The target is a ribosomal protein eL8/eL30/eS12/Gadd45 domain-containing protein. Its site combines a strand bearing acidic and nonpolar side chains with neighboring loops and helices.

Target sequence: MLSEEIQSAVKGKNAVIGYKESVKFIKLSSPKLIVVANNIQQEKREEIEQNAKLSKSGFEIFEGTSRELGTFCGVPYPVSVLVVKG

The binder is an antibody Fv, starting as: VH: EVQLVQSGAEVKKPGSSVKVSCKASGGTFSDYAISWVRQAPGQGLEWMGGISLLIGLTNYAQKFQGRVTITADESTSTAYMELSSLRSEDTAVYYCARDVEYGTSTNTGFGSWGQGTLVTVSS VL: NFMLTQPHSVSESPGKTVTISCTRSSGSFGGGKVYWYQQRPGSAPTTVIYRGNKRLSGVPDRFSGSIDSSSNSASLTISGLKTEDEADYYCQSRDFFLGVAVFGGGTKLTVL

Structure prediction before any mutation:
């Protein structure tokens, strides 16, 4: 299950959570999977998706808002982007 | 464009297994998920499962869990679906289909379809 | 799991417009994740619409897709109907948490 893989990575500290930290990690590394909330600005989503293709990383649009993605990750704040390191 | 070419029709006895292949040409095999979809005579489309080599993820429909195995070989650009413990109700055309969009087994629907493989299960 | 419900059949005259519905029983079409496939008799399916409203390359612009959140349904609309449009049409969506894909039961389009 993709959802179990994401939650396991967050629990096991094998994830980067948050827009700034995730974008930094994406630019410096080749993550396994990049996840964006469905309410992220289109320009930001397109930039991240392009970087995913360049780094051969998986790319997934979460079927919920950044608030719902934060709840899914078990954090008390909105999450617009997260990365599963690999 | 990407072409998906499947192995030929098969006739099987109940209780046996079948393994259908799906060879992709003209593309970046590991960048897109491959799914298997079947269609019994006169019936609709039924998703069986899919594989993403990029993410390292395989998913199966609950109905087929325990009977279906989906694999892929990147070096030959070929996906496989094996269905075990065959019954007459498994008589169907089996299609492979490739995701239309990059990168996930769960983010998109299909863009390319194989020609189909008829599997007939009769005693 | 959720179900996708389509009318069993629809019919309309050449040159007219038809709409095929696809209603989701639970959850939503998040991210516009609904897809439409055409299957002519004896042939493999082909993709018409992806991501709710995007046409696959080579698909005529008289095919369009939409989502109505208030009724939790998606629609395939075919304007300027041609006899060659006579086929079975399937909608498909997925469940992110389960990682599964679900097809509608299919709609037989007859062009009279």
């Amino acid at each position: 299950m993709l959802s179990e893989e994401i939650q396991s990575a967050v629990k096991g500290k094998n994830a980067v959570i948050g827009y700034k930290e995730s974008v930094k990690f994406i630019k410096l590394s080749s993550p396994k999977l990049i996840v964006v909330a469905n309410n992220i600005q289109q320009e930001k989503r397109e930039e991240i998706e392009q970087n995913a293709k360049l780094s051969k990383s998986g790319f997934e649009i979460f079927e919920g808002t950044s608030r719902e993605l934060g709840t899914f990750c078990g954090v008390p704040y909105p999450v617009s982007v997260l990365v599963v390191k690999g | 464009e990407v072409q998906l070419v499947q192995s030929g029709a098969e006739v099987k006895k109940p209780g046996s297994s079948v393994k259908v292949s799906c060879k992709a040409s003209g593309g970046t095999f590991s960048d897109y998920a491959i799914s298997w979809v079947r269609q019994a005579p006169g019936q609709g489309l039924e998703w069986m499962g899919g594989i993403s080599l990029l993410i390292g993820l395989t998913n199966y429909a609950q109905k087929f869990q325990g009977r279906v195995t989906i694999t892929a070989d990147e070096s030959t650009s070929t996906a496989y679906m094996e269905l075990s413990s065959l019954r007459s109700e498994d008589t169907a055309v089996y299609y492979c289909a490739r995701d239309v969009e990059y990168g996930t087994s769960t983010n998109t629907g299909f863009g390319s379809w194989g020609q189909g493989t008829l599997v007939t299960v009769s005693s | 799991n959720f179900m996708l419900t389509q009318p069993h059949s629809v019919s309309e005259s050449p040159g007219k417009t038809v709409t095929i519905s696809c209603t989701r029983s639970s959850g939503s079409f998040g991210g516009g994740k609904v897809y439409w496939y055409q299957q002519r008799p004896g042939s493999a399916p082909t993709t018409v619409i992806y991501r709710g409203n995007k046409r696959l390359s080579g698909v005529p612009d008289r095919f369009s897709g939409s989502i109505d959140s208030s009724s939790n349904s998606a629609s395939l609309t075919i304007s300027g109907l041609k006899t060659e449009d006579e086929a079975d049409y399937y909608c498909q969506s997925r469940d992110f948490f389960l990682g599964v894909a679900v097809f509608g039961g299919g709609t037989k389009l007859t062009v009279l």

All structures and outcomes here are computed rather than measured, so read each binding effect as a prediction. Numbering is sequential along each chain. Binder residues carry VH or VL, and all others are the target's. Each variant is built on the best design so far, the parent.

Q: VH D31 forms a salt bridge with target K56, VH L57 touches L2, VH Y102 hydrogen-bonds to the A52 and S57 backbones, and VL F96 lies against L2, E60, F62 and E63. Would skipping VH D31W, L57F and Y102W plus VL F96V mean missing a better binder?

A: No, drop it; predicted binding declines sharply. The variant has no reliable pose, so no single edit can be blamed.

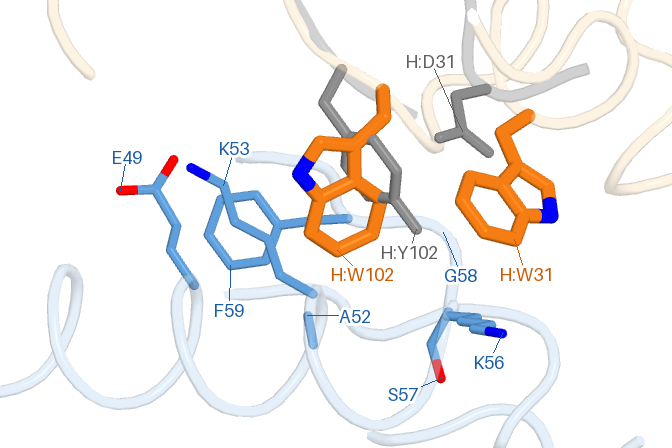
VH Y102W and D31W near target A52, K53 and K56, with old side chains gray, new ones orange and target residues blue. Dashes in these pictures mark polar contacts in a single prediction; the text counts only contacts that most of the models share.

Q: VH D31 pairs with target K56, VH L54 rests on S57 and G58, VH N59 grazes M1, and VL G30 grazes E63. Is VH D31W, L54K and N59V plus VL G30K a help, a hindrance or neither?

A: A predicted hindrance, with an uncertain pose. Both variants carrying VH D31W remove the charge facing K56, which may contribute.

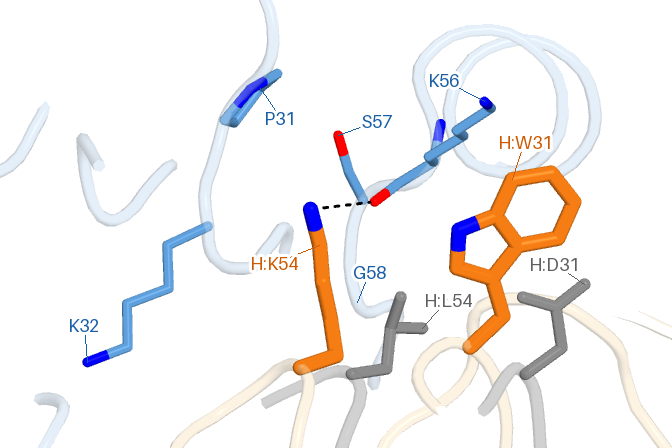
VH L54K and D31W near target K32, K56, S57 and G58.

Q: VH D99 makes no lasting target contact. Is VH D99I an upgrade over the parent?

A: No, it models as a sideways move and is not kept. Isoleucine makes no lasting contact either, which probably explains the indifference.

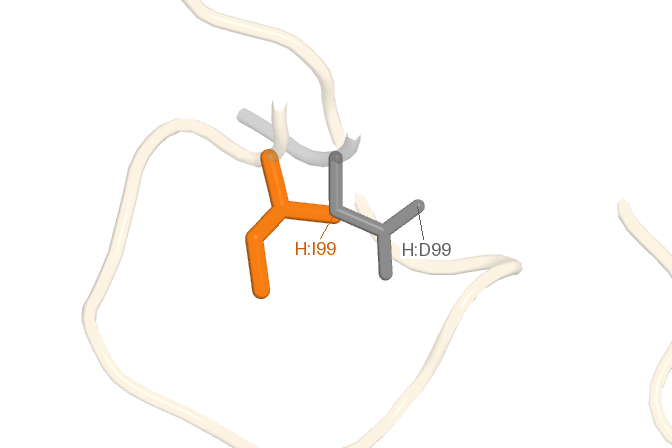
VH D99I, with no target residue close enough to draw.

Q: VH T104 hydrogen-bonds to target E60, and VL L98 rests on M1. Does VH T104S with VL L98P improve or worsen binding?

A: It greatly worsens predicted binding, leaving no dependable pose. Serine gives up a methyl group and proline restricts the backbone; either could unsettle a contact loop.

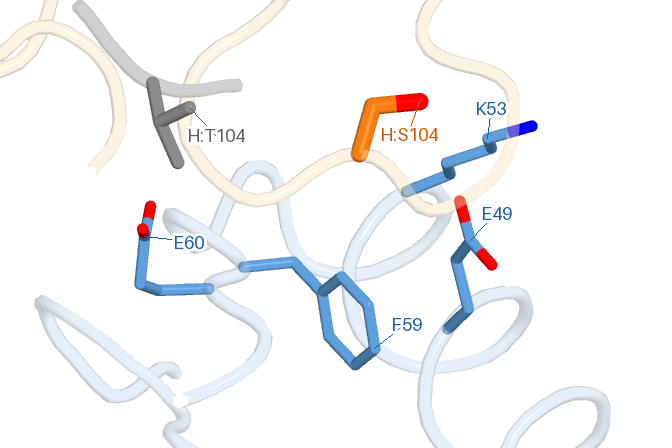
VH T104S, laid onto the parent's pose, near target F59 and E60.

Q: VL L98 sits against target M1. Does the VL L98V variant bind less well than the parent?

A: No, about as well in the model, and the parent stays. Valine still reaches M1, so a smaller nonpolar side chain seems sufficient.

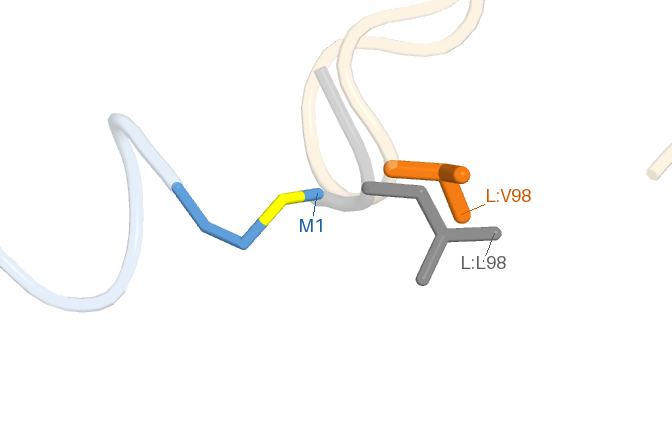
VL L98V beside target M1.

Q: VH D31 pairs with target K56, and VL L98 touches M1. Does VH D31E with VL L98F make a weaker binder?

A: Not weaker, just equivalent by prediction, so neither is kept. Both contacts survive. Salt bridges appear from VL R24 to E63 and VL R51 to E49, while VH Y102 loses its hydrogen bonds to the target backbone, perhaps canceling the gain.

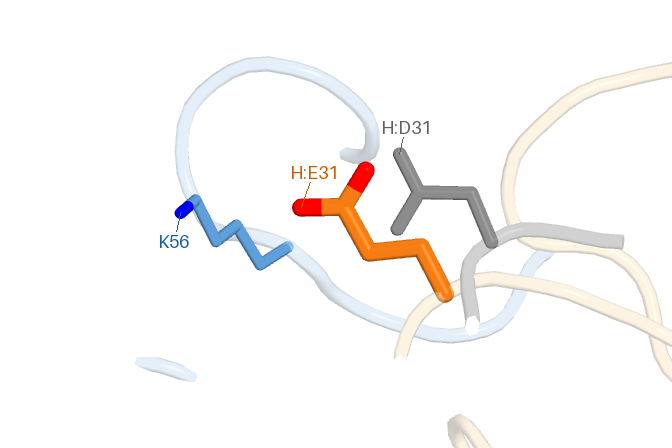
VH D31E beside target K56.

Q: VL K33 forms salt bridges with target E60 and E63 and hydrogen-bonds to the I61 backbone. Would skipping VL K33F mean missing a better binder?

A: Yes, keep it; it is predicted to bind better and becomes the parent. The ring lies against I61 and E63, while VL R94 takes over the backbone bond. Since VL R94 already pairs with both glutamates, the lysine's charge may be worth less here than added packing.

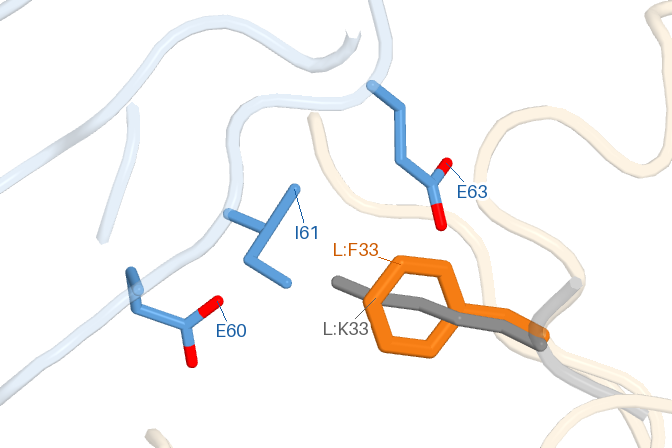
VL K33F near target E60, I61 and E63.

Q: VL R94 now holds target E60, E63 and the I61 backbone. VL F97 lies against F62 and F72, its backbone bonding to S3. What is the verdict on VL R94E with VL F97H?

A: A severe predicted hindrance, with no trustworthy pose. Glutamate probably repels the two target acids, and the more polar histidine may suit the aromatic patch poorly, though the effects are not separated.

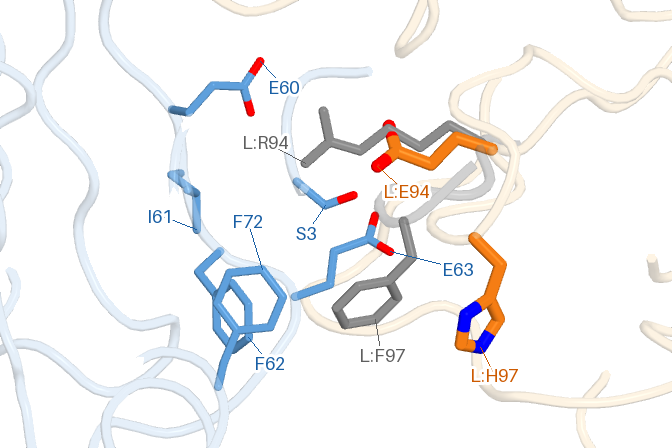
VL F97H and R94E, laid onto the parent's pose, near target E60, F62, E63 and F72.

Q: VH I55 touches target G58, the VH S105 backbone bonds to E60, and VH T104 and T108 both graze E60. Is VH I55S, T104W, S105K and T108A an upgrade?

A: No, it is a steep predicted downgrade, without a reliable pose. Three edits in CDR-H3, the third VH binding loop, may disturb its fit along the strand.

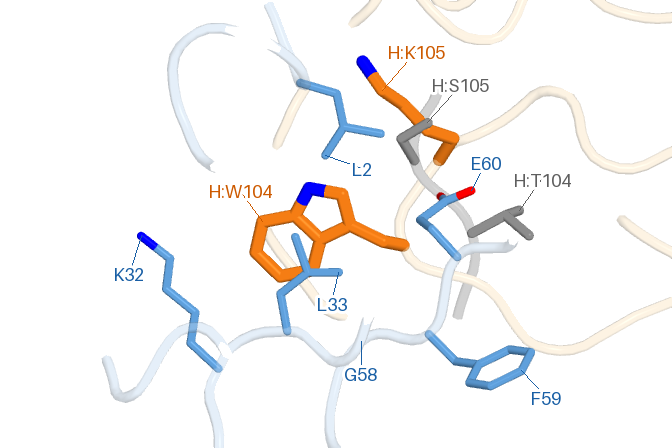
VH T104W and S105K near target G58, F59 and E60.

Q: VH I55 meets target G58, VH S105 meets E60, VL F33 covers I61 and E63, and VL F96 contacts L2, F62 and E63. Does VH I55F and S105R plus VL F33Y and F96L improve or worsen binding?

A: It worsens modeled binding greatly, and the pose is unresolved. Losing the VL F96 ring is one possible cause among four altered contacts.

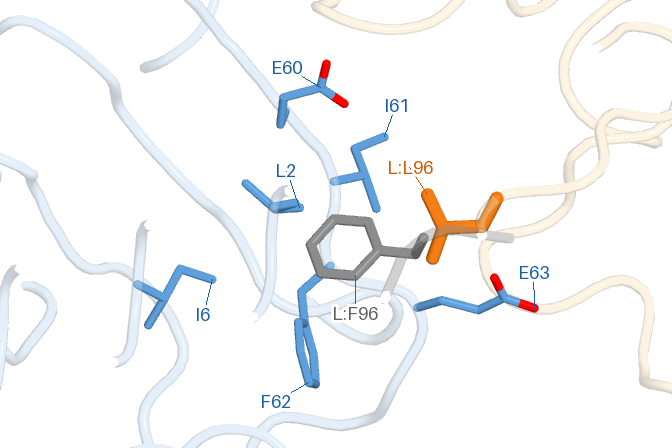
VL F96L near target L2, I6, F62 and E63.

Q: VH T28 has no stable contact, VH G103 bonds backbone to backbone with target F59, VL G31 brushes N38, and VL F96 contacts L2, F62 and E63. Does the variant with VH T28I and G103A plus VL G31D and F96Y bind less well?

A: Yes, far less well by prediction, with no settled pose. The glycines may allow backbone shapes that their replacements resist, or tyrosine's hydroxyl may fit badly.

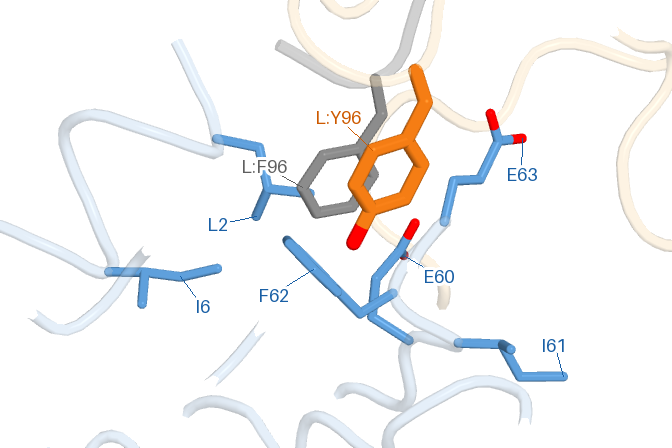
VL F96Y near target L2, I6, F62 and E63.

Q: VH T104 only skims target F59 and E60, and VL G99 skims M1. Does VH T104K with VL G99S make a weaker binder?

A: Not weaker; the prediction is much stronger, and both edits enter the parent. The lysine lies along F59 and E60 and hydrogen-bonds to the F59 backbone. The serine rests on M1 and bonds to the L2 backbone. Firming up two marginal contacts probably explains the gain, though each edit's share is unknown.

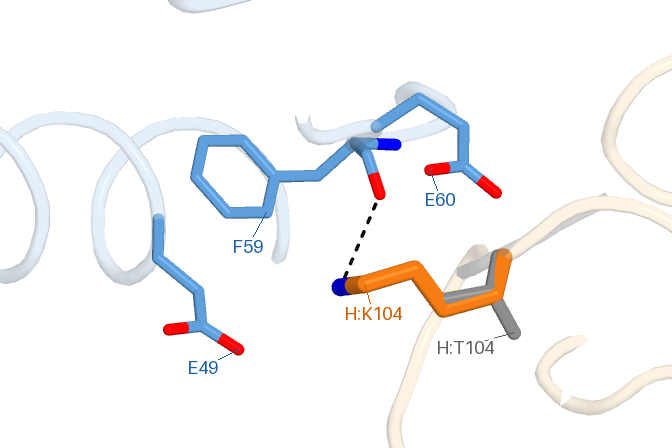
VH T104K near target E49, F59 and E60.

Q: VH L53, D99 and T106 lack steady contacts in this parent, while VL G30 brushes target N38 and E63. Would skipping VH L53Q, D99G and T106S plus VL G30R mean missing a better binder?

A: Yes, keep all four; predicted binding improves. The arginine leans on E63 and forms a salt bridge with E68, while the three new VH residues still lack steady contacts. Reaching another acid is a plausible reason, but the VH edits may help indirectly, since VH Y102, K104 and S105 each gain a strand contact.

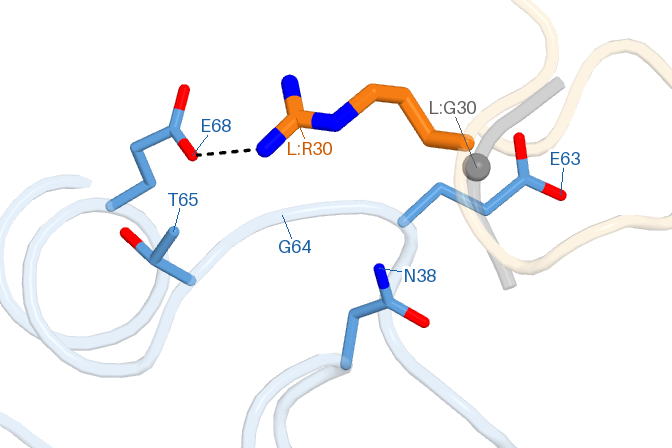
VL G30R near target N38, E63 and E68.

Q: VH L57 rests on target L2 and E5, and VL S99 touches M1 and bonds to the L2 backbone. Is VH L57Y with VL S99W a help, a hindrance or neither?

A: A hindrance in the model. Tyrosine only brushes M1, tryptophan touches M1 and L2 without the hydrogen bond, and VL F97 loses its bond to S3. Together, the rings may be too bulky for this end of the site.

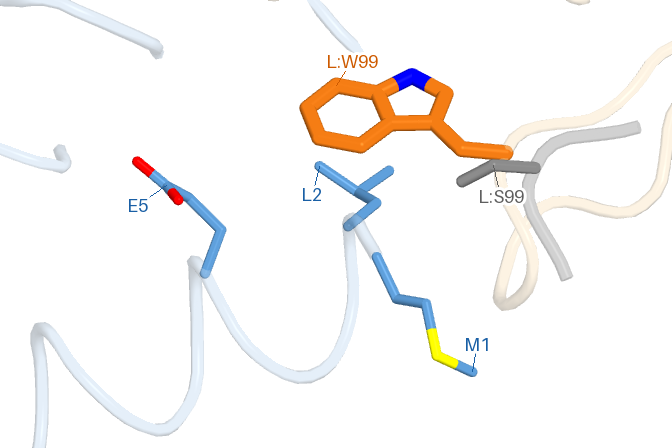
VL S99W near target M1, L2 and E5.

Q: VH K104 runs along target F59, E60 and I61, and VL R30 engages E63 and E68. Is VH K104S with VL R30G an upgrade?

A: No, it is a large predicted downgrade. Both replacements make only glancing contact, losing the F59 backbone bond and the E68 salt bridge. This suggests that at least one of the long, positive side chains matters.

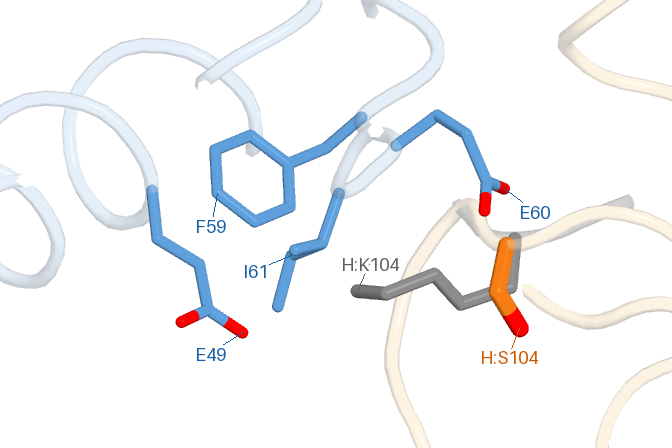
VH K104S near target F59, E60 and I61.

Q: VH N59 just grazes target M1. Does VH N59D improve or worsen binding?

A: Neither; the prediction looks neutral, and the parent stays. Aspartate also just grazes M1, probably too lightly for its charge to matter.

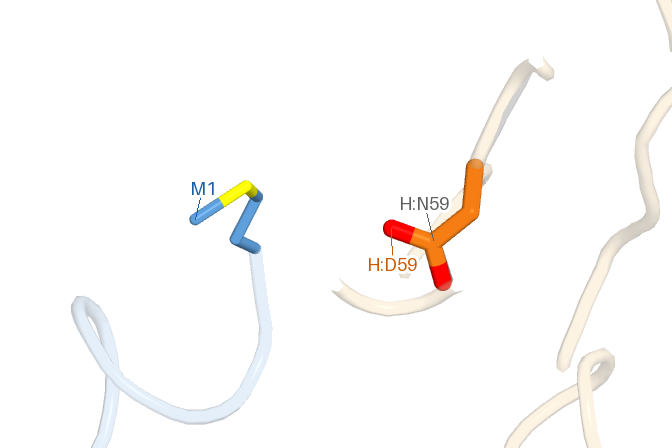
VH N59D beside target M1.

The best design carries VH L53Q, D99G, T104K and T106S with VL G30R, K33F and G99S. Its interface is confidently modeled, and it is predicted to bind far better than the start.

Its sequence: VH: EVQLVQSGAEVKKPGSSVKVSCKASGGTFSDYAISWVRQAPGQGLEWMGGISQLIGLTNYAQKFQGRVTITADESTSTAYMELSSLRSEDTAVYYCARGVEYGKSSNTGFGSWGQGTLVTVSS VL: NFMLTQPHSVSESPGKTVTISCTRSSGSFRGGFVYWYQQRPGSAPTTVIYRGNKRLSGVPDRFSGSIDSSSNSASLTISGLKTEDEADYYCQSRDFFLSVAVFGGGTKLTVL

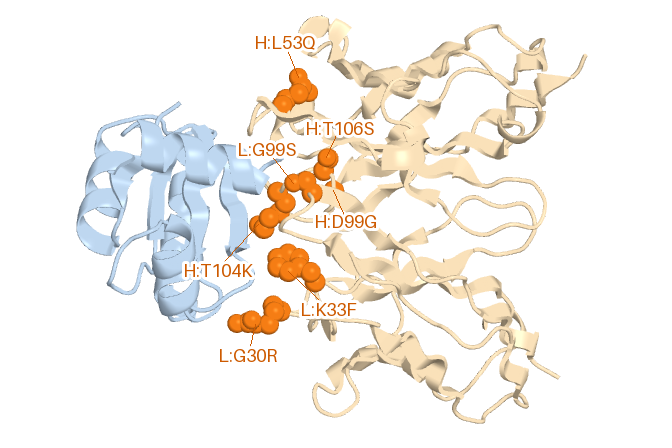
The final complex, with the target pale blue, the binder pale orange and side chains that differ from the start as orange spheres.

The predictions favor a binder that hydrogen-bonds to this target's backbone: VH Y102 to A52 and S57, VH G103 and K104 to F59, VL R94 to I61, and the small, polar VL S99 to L2. They favor arginine at VL 94 for E60 and E63 and at VL 30 for E68, with an acid at VH 31 facing K56. Phenylalanines at VL 33, 96 and 97 cover I61, L2, F62 and F72, and at VL 33 the ring outperforms lysine despite the nearby acids.

The predictions disfavor an acid at VL 94, serine at VH 104, bulky rings at VH 57 and VL 99, and replacing VL F96, although each of these warnings comes from variants with several edits.